# A helical minibinder for a Pseudomonas gas vesicle protein

A phenylalanine on a helix near the N-terminus marks the site explored here on a gas vesicle protein from Pseudomonas. The candidate was a 68-residue minibinder with two helices. All structures and binding effects below were computed, not measured.

Target sequence: MQDHFLEGLISLVHNSPITFDITLTTPGGVIRGTLISTKEYFDRFAESFASAWPGEGGDVLRKSFNQWGDQRSVEGGFDAFVHLKNAHYLDGTGMFPVGPGVLWRGRVAEVSGYTLGQG

Starting binder: SNLDFSIEELRSMIENLESKIEQLEDFIENGGLSPAKVAQYRKIIAYAREMIADKRRRIAEKEAARAQ

The two are predicted to dock like this:
């Protein structure tokens, strides 16, 4: 049976301005970041992606990803995914990437463990 | 190695979690939540308190290790 508590945290950040630092164990490794809503994830992705494109093309892409994120935020099953900002993979020697973390999105079903805070 | 946090880092994590608990308690009291959501958010608070307790235990272990 899927652990419903992590889904509760996802629902909280979806429905409030509250966010959490969280560390997850996934098949790709241990990842640390700030748990955010689906909408915030895609708004940040849209801005990052649009900034890489010149002119009006960038604005069109931003709007498209904003709209996609808005739709995903109101669909059932939004809590099937976990979204992080400022994310870093952790291993025995340090964090990856070095410097600012990245946006990260993963399936809740792939998370085998988690803790609030850093570790 | 990233699980071997310093005492200062652990204290900072505790302070952050305590701040989040205060925000959640305020939201429960003032947010107009359904009883089901209140119950869900209180489970989150209880979990956050368990994480604080864990980090306090880690601090105590590191302080004891200093005496070695």
């Amino acid at each position: 049976m899927q652990d419903h508590f992590l889904e509760g945290l996802i629902s909280l950040v979806h429905n409030s301005p509250i966010t959490f630092d969280i560390t997850l164990t996934t098949p790709g490794g241990v990842i640390r970041g700030t748990l955010i809503s689906t909408k915030e994830y895609f708004d940040r992705f849209a801005e990052s992606f649009a900034s890489a494109w010149p002119g009006e093309g960038g604005d069109v892409l931003r709007k498209s990803f904003n709209q996609w994120g808005d739709q995903r935020s109101v669909e059932g099953g939004f809590d099937a995914f976990v979204h992080l900002k400022n994310a870093h993979y952790l291993d025995g020697t340090g964090m990856f990437p070095v410097g600012p973390g990245v946006l990260w999105r993963g399936r809740v079903a792939e998370v085998s463990g988690y803790t609030l805070g850093q570790g | 190695s990233n699980l071997d946090f310093s005492i200062e880092e652990l204290r900072s994590m505790i302070e952050n979690l305590e701040s989040k608990i205060e925000q959640l308690e305020d939201f429960i009291e003032n947010g107009g939540l359904s009883p089901a959501k209140v119950a869900q958010y209180r489970k989150i608070i209880a979990y956050a308190r368990e994480m604080i307790a864990d980090k306090r235990r880690r601090i105590a272990e590191k302080e004891a290790a200093r005496a070695q």

Each step mutated the best binder so far, called the parent sequence, and was compared with it. The starting design could not be placed reliably on the target.

## Step 1

F5Y, L24I and Q40E came out ahead in the prediction and became the parent sequence. The binder now had a defined pose, with I24 in its first helix against target L12 and F20, and E40 in its second against target G8. Binder Y5 only grazed target G119. Branched isoleucine plausibly suited that hydrophobic pair, but no mutation was tested alone.

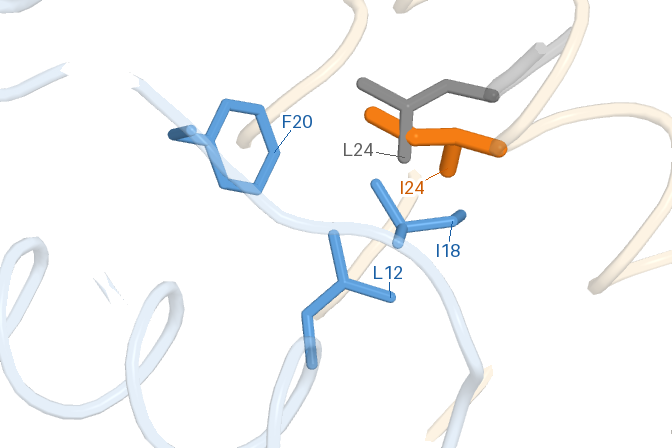
L24I near target L12, I18 and F20, with the old side chain gray, the new one orange and target residues blue. Throughout, dashed lines are the polar contacts of just the one model drawn; only those that persist from model to model count as bonds in the text.

## Step 2

With S1K, K20R, Q23D and F27M, the predicted effect was strongly negative, and the parent sequence stayed. The variant had no dependable pose. Binder F27 had covered target L12, N15 and S16, Q23 had leaned on target I18, and K20 had hydrogen-bonded to the target's T19 backbone. Trading a flat ring for flexible methionine, or putting a charge beside I18, may have cost the fit.

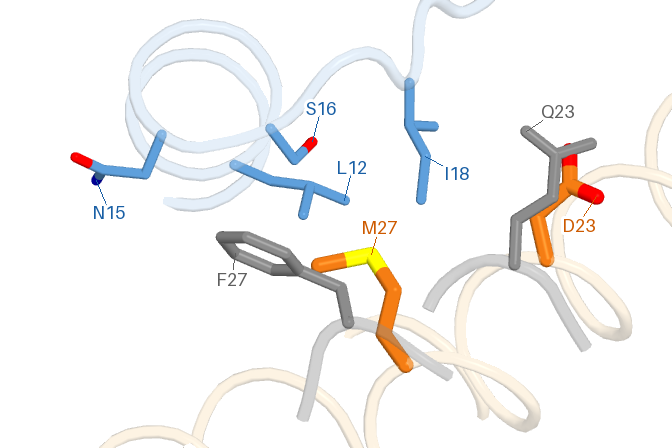
F27M and Q23D beside target L12, N15, S16 and I18.

## Step 3

S1N, F27L, K37Y and M51L ranked worse and were dropped. Again the pose became uncertain. Besides the ring at 27, the binder gave up K37, hydrogen-bonded to target S11, and M51, resting on target L116. Both leucines preserved hydrophobicity, so shape or reach may have mattered.

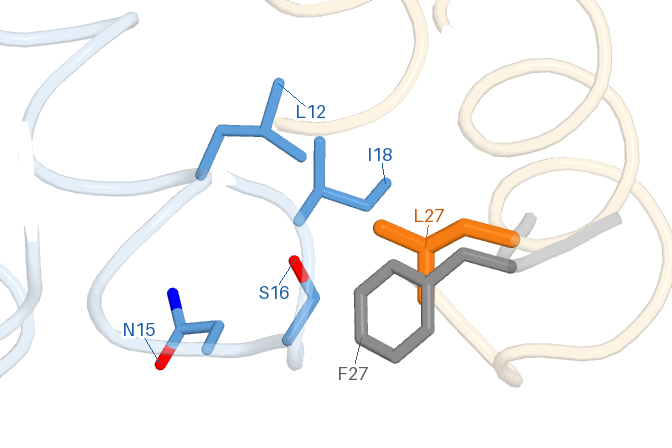
F27L with target L12, N15, S16 and I18.

## Step 4

The variant with F27S, E40L, Y41V and Y47V was expected to be a much weaker binder and was discarded. It lost three aromatic rings and could not be placed reliably. Binder Y41 had hydrogen-bonded to target S11 and N15, while Y47 had lain against target F5 and L116. Valine has neither the reach nor the hydroxyl of tyrosine.

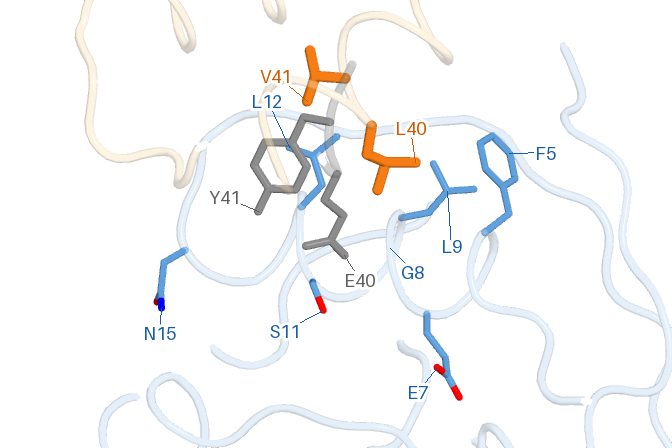
Y41V and E40L near target G8, S11, L12 and N15.

## Step 5

Q23F, F27W, E40R and I44V fell far behind in the prediction, leaving the parent sequence in place. No clear binding mode emerged. Larger rings at 23 and 27 may have crowded the target's loop around I18. Valine also shortened binder I44, which had nestled among target F5, L9 and L12.

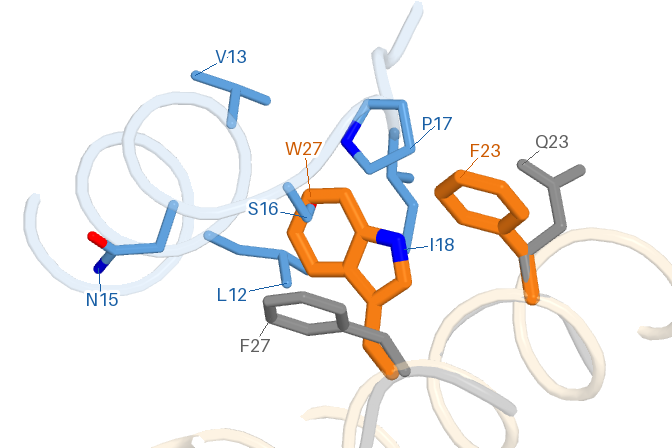
F27W and Q23F laid onto the earlier pose, near target L12, N15, S16 and I18.

## Step 6

L3F, F27I, K37Y and M51E ranked far worse and were not kept. The pose was again unresolved. Glutamate put a charge where binder M51 had met hydrophobic target L116, and K37's link to target S11 was removed. Every losing variant so far had replaced binder F27, which suggested that it mattered, though other mutations always came along.

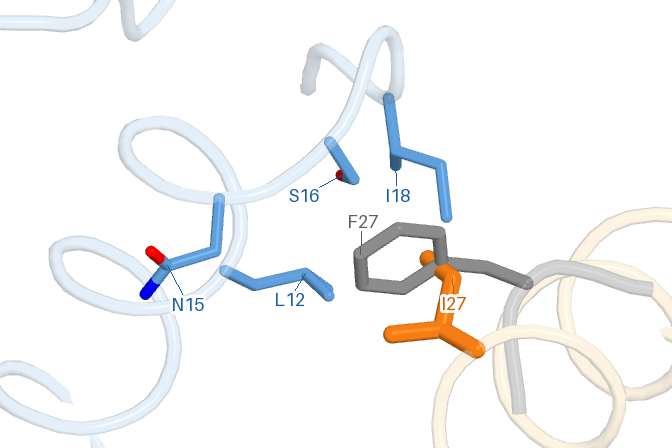
F27I beside target L12, N15, S16 and I18.

## Step 7

For S12G, A36K, Y47G and A48L, the predicted effect was strongly positive, giving a new parent sequence. In the binder's second helix, A48 had made no lasting contact, whereas L48 reached target F5 and F20. Glycine at 47 gave up tyrosine's contact with target L116 and only brushed target F5. Positions 12 and 36 stayed off the interface.

The pose shifted, bringing binder M13 and N16 onto target G117 and binder L17 onto target L116. Binder F27 left target L12, and K37 and Y41 each lost a hydrogen bond to target S11. Removing the tyrosine may have let leucine settle between the two phenylalanines, although neither change was isolated.

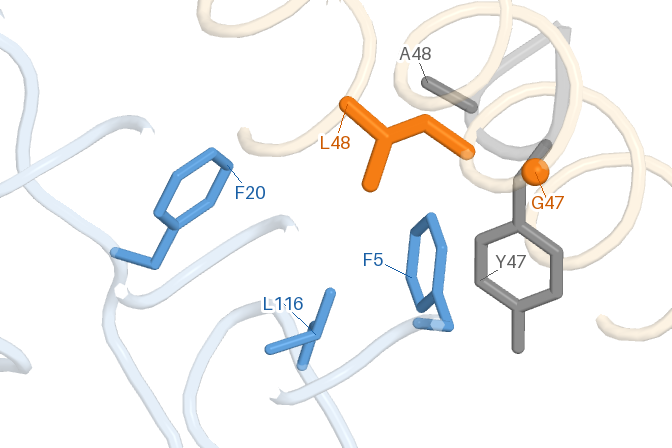
Y47G and A48L with target F5, F20 and L116.

## Step 8

F27E, I44A, G47I and L48A came out far behind in the prediction and were set aside. The model found no trustworthy pose. Two alanines stripped away the side chains that had met target F5, G8, L12 and F20, probably hollowing out the interface. Glutamate also replaced the ring lying along target N15, S16 and P17.

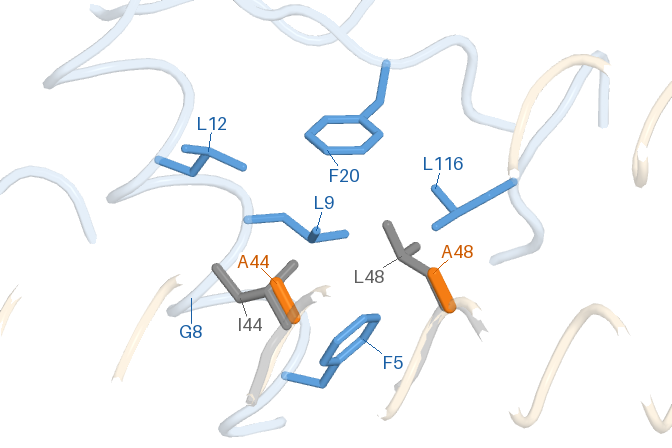
I44A and L48A laid onto the earlier pose, near target F5, G8, L12 and F20.

## Step 9

M13L, L17F, K37N and G47W ranked worse, so the parent sequence held. Binder W47 reached target F5, L9, Y114 and L116, far beyond glycine's reach. However, binder L13 only skimmed target G117 and Q118, positions 16 and 17 lost target G117, and F27 slipped off target P17. Added bulk may have displaced the first helix.

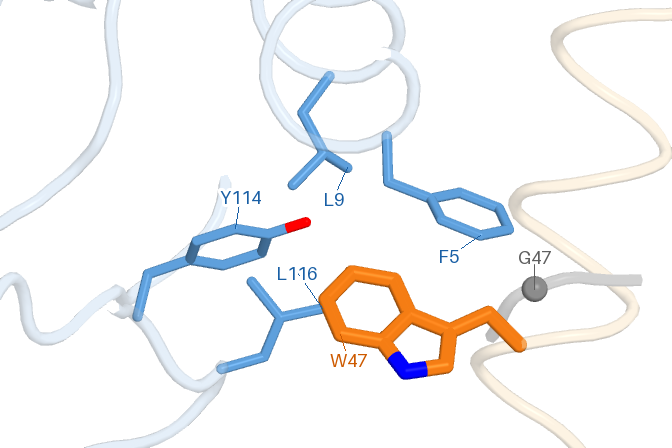
G47W among target F5, L9, Y114 and L116.

## Step 10

With E9R, N16H, L17N and R66Q, the design was expected to be a stronger binder and became the parent sequence. Binder N16 had hydrogen-bonded to target D21 and touched G117. H16 lay against target F20, D21 and G117 and bonded to the D21 backbone, a plausible source of the gain, since histidine combines a flat ring with polar atoms. The gain came although binder N17 kept only a faint contact with target L116 and R9 sat near the like-charged target R32. Position 66 made no lasting contact.

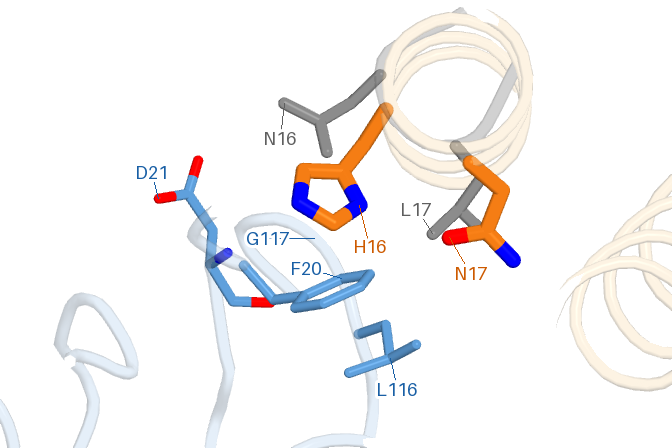
N16H and L17N near target F20, D21, L116 and G117.

## Step 11

The predicted effect of K20R, E40Q, G47E and M51Q was strongly negative, and none was retained. Binder R20 kept the hydrogen bond to the target's T19 backbone but lost lysine's snug fit against T19 and F20. Binder Q40 lost its bond to target S11, and H16 lost target F20 and its backbone bond. Charged E47 against target F5, and polar Q51 withdrawing from target F5 and L116, probably suited that hydrophobic patch poorly.

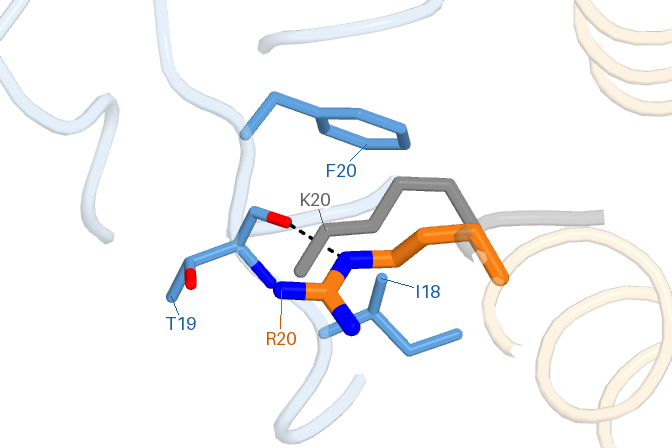
K20R beside target I18, T19 and F20.

## Step 12

R9E, H16N, I24L and E40Q, all returns to starting residues, ranked far worse and were rejected. Binder N16 hydrogen-bonded to target D21 but lacked histidine's contact with F20, and Q40 no longer bonded to target S11. Binder L24 touched target L12 and I18 just as isoleucine had. Removing the like-charge pairing with target R32 did not rescue the variant.

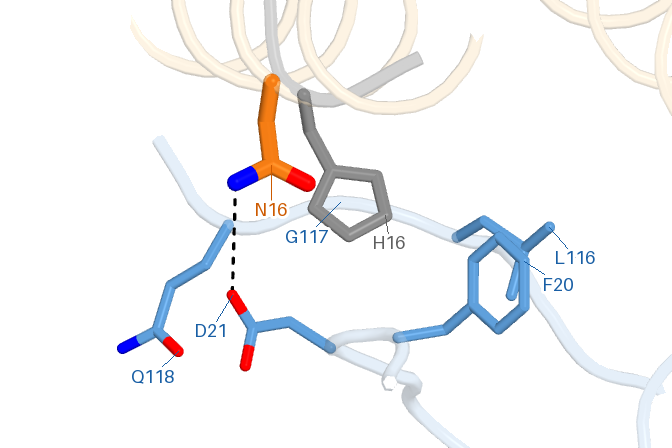
H16N with target F20, D21 and G117.

## Step 13

The variant carrying I24F, F27E, I44A and L48A was expected to be a far weaker binder and was abandoned. It had no reliable pose, like the step 8 variant that shared three of these mutations. A larger ring at 24, where isoleucine had met target L12 and I18, did not make up for the lost hydrophobic surface.

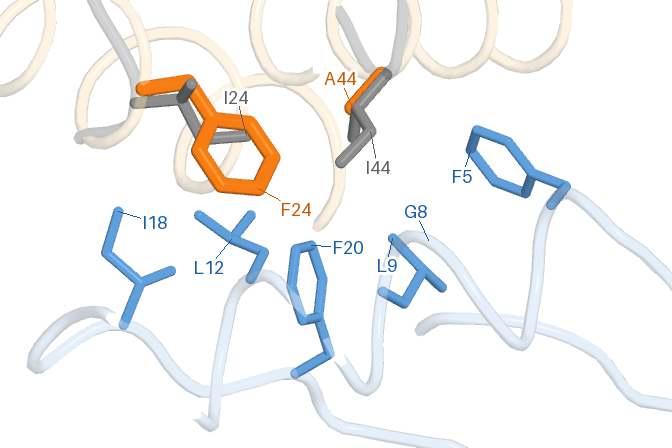
I24F and I44A laid onto the earlier pose, near target F5, L12, I18 and F20.

## Step 14

H16I, K43R and G47Q came out far behind in the prediction, and the parent sequence remained. Binder I16 kept none of histidine's contacts with target F20, D21 and G117, and K20 lost its close fit to target T19. Binder Q47 pressed on target F5, while position 43 still only grazed it. Hydrophobicity alone seemed insufficient at 16, though Q47 may have shared the blame.

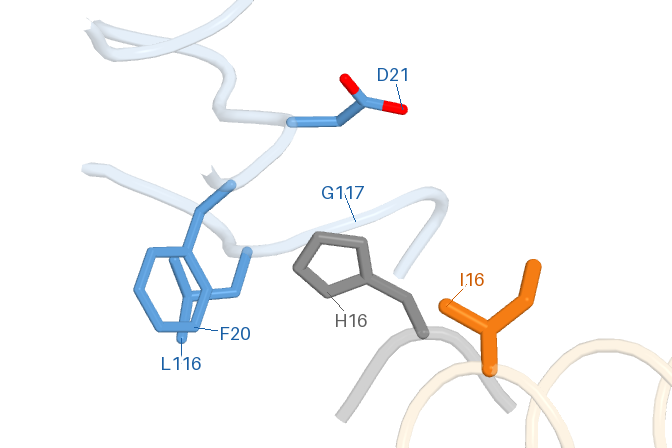
H16I near target F20, D21 and G117.

## Step 15

R9Q, E22A, K43R and E63K ranked about level with the parent sequence, which was kept. Binder Q9 exchanged proximity to target R32 for a hydrogen bond to the target's G119 backbone, without evident benefit. Positions 22 and 63 stayed off the interface. K43R was tolerated here, pointing to the other two mutations as the likelier problems in step 14.

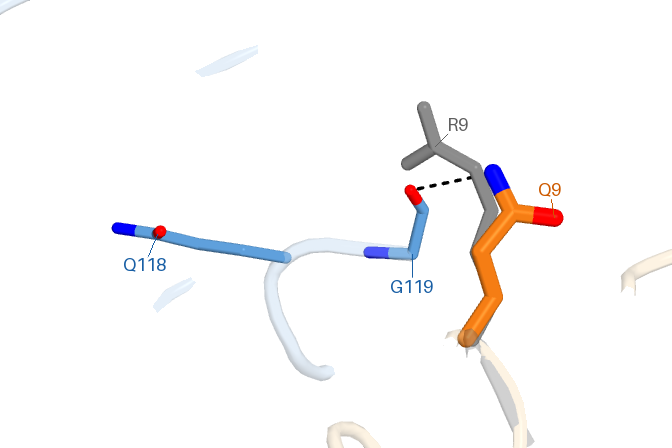
R9Q beside target Q118 and G119.

## Step 16

R9Q, E25Q and G31K left the prediction essentially unchanged and were not adopted. Binder Q9 again touched target G119, F27 lost target N15, and positions 25 and 31 made no lasting contact. Relieving the like-charge pairing once more seemed to matter little.

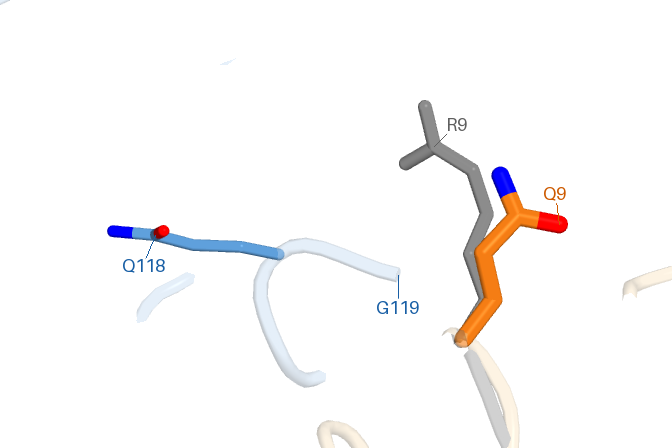
R9Q near target Q118 and G119.

## What the target wants from a binder

The best design came from step 10 and carried the mutations of steps 1, 7 and 10. It ranked far better than the start and had a confidently predicted interface.

Final binder: SNLDYSIERLRGMIEHNESKIEQIEDFIENGGLSPKKVAEYRKIIAGLREMIADKRRRIAEKEAAQAQ

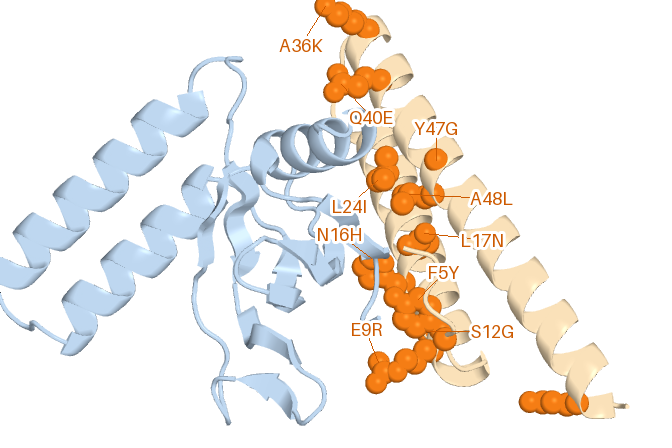
The final complex, with the target pale blue, the binder pale orange and side chains differing from the start as orange spheres.

The predictions favored nonpolar side chains at binder I24, I44, L48 and M51, covering target F5, L12, I18, F20 and L116. Binder Y41 added a ring against target L12, and F27 lay along target N15 to P17. Around this core, they favored residues that could both nestle and hydrogen-bond: binder H16 at target F20 and D21, and K20 at target T19. Binder E40 supplied a bond to target S11.

Variants fared worse when they shrank binder 44 or 48, replaced F27 or H16, made 51 polar, or refilled the space at G47. Binder 9, 22, 25, 31, 43 and 63 tolerated some change. Because mutations always came in groups, these preferences remain inferences from the predictions.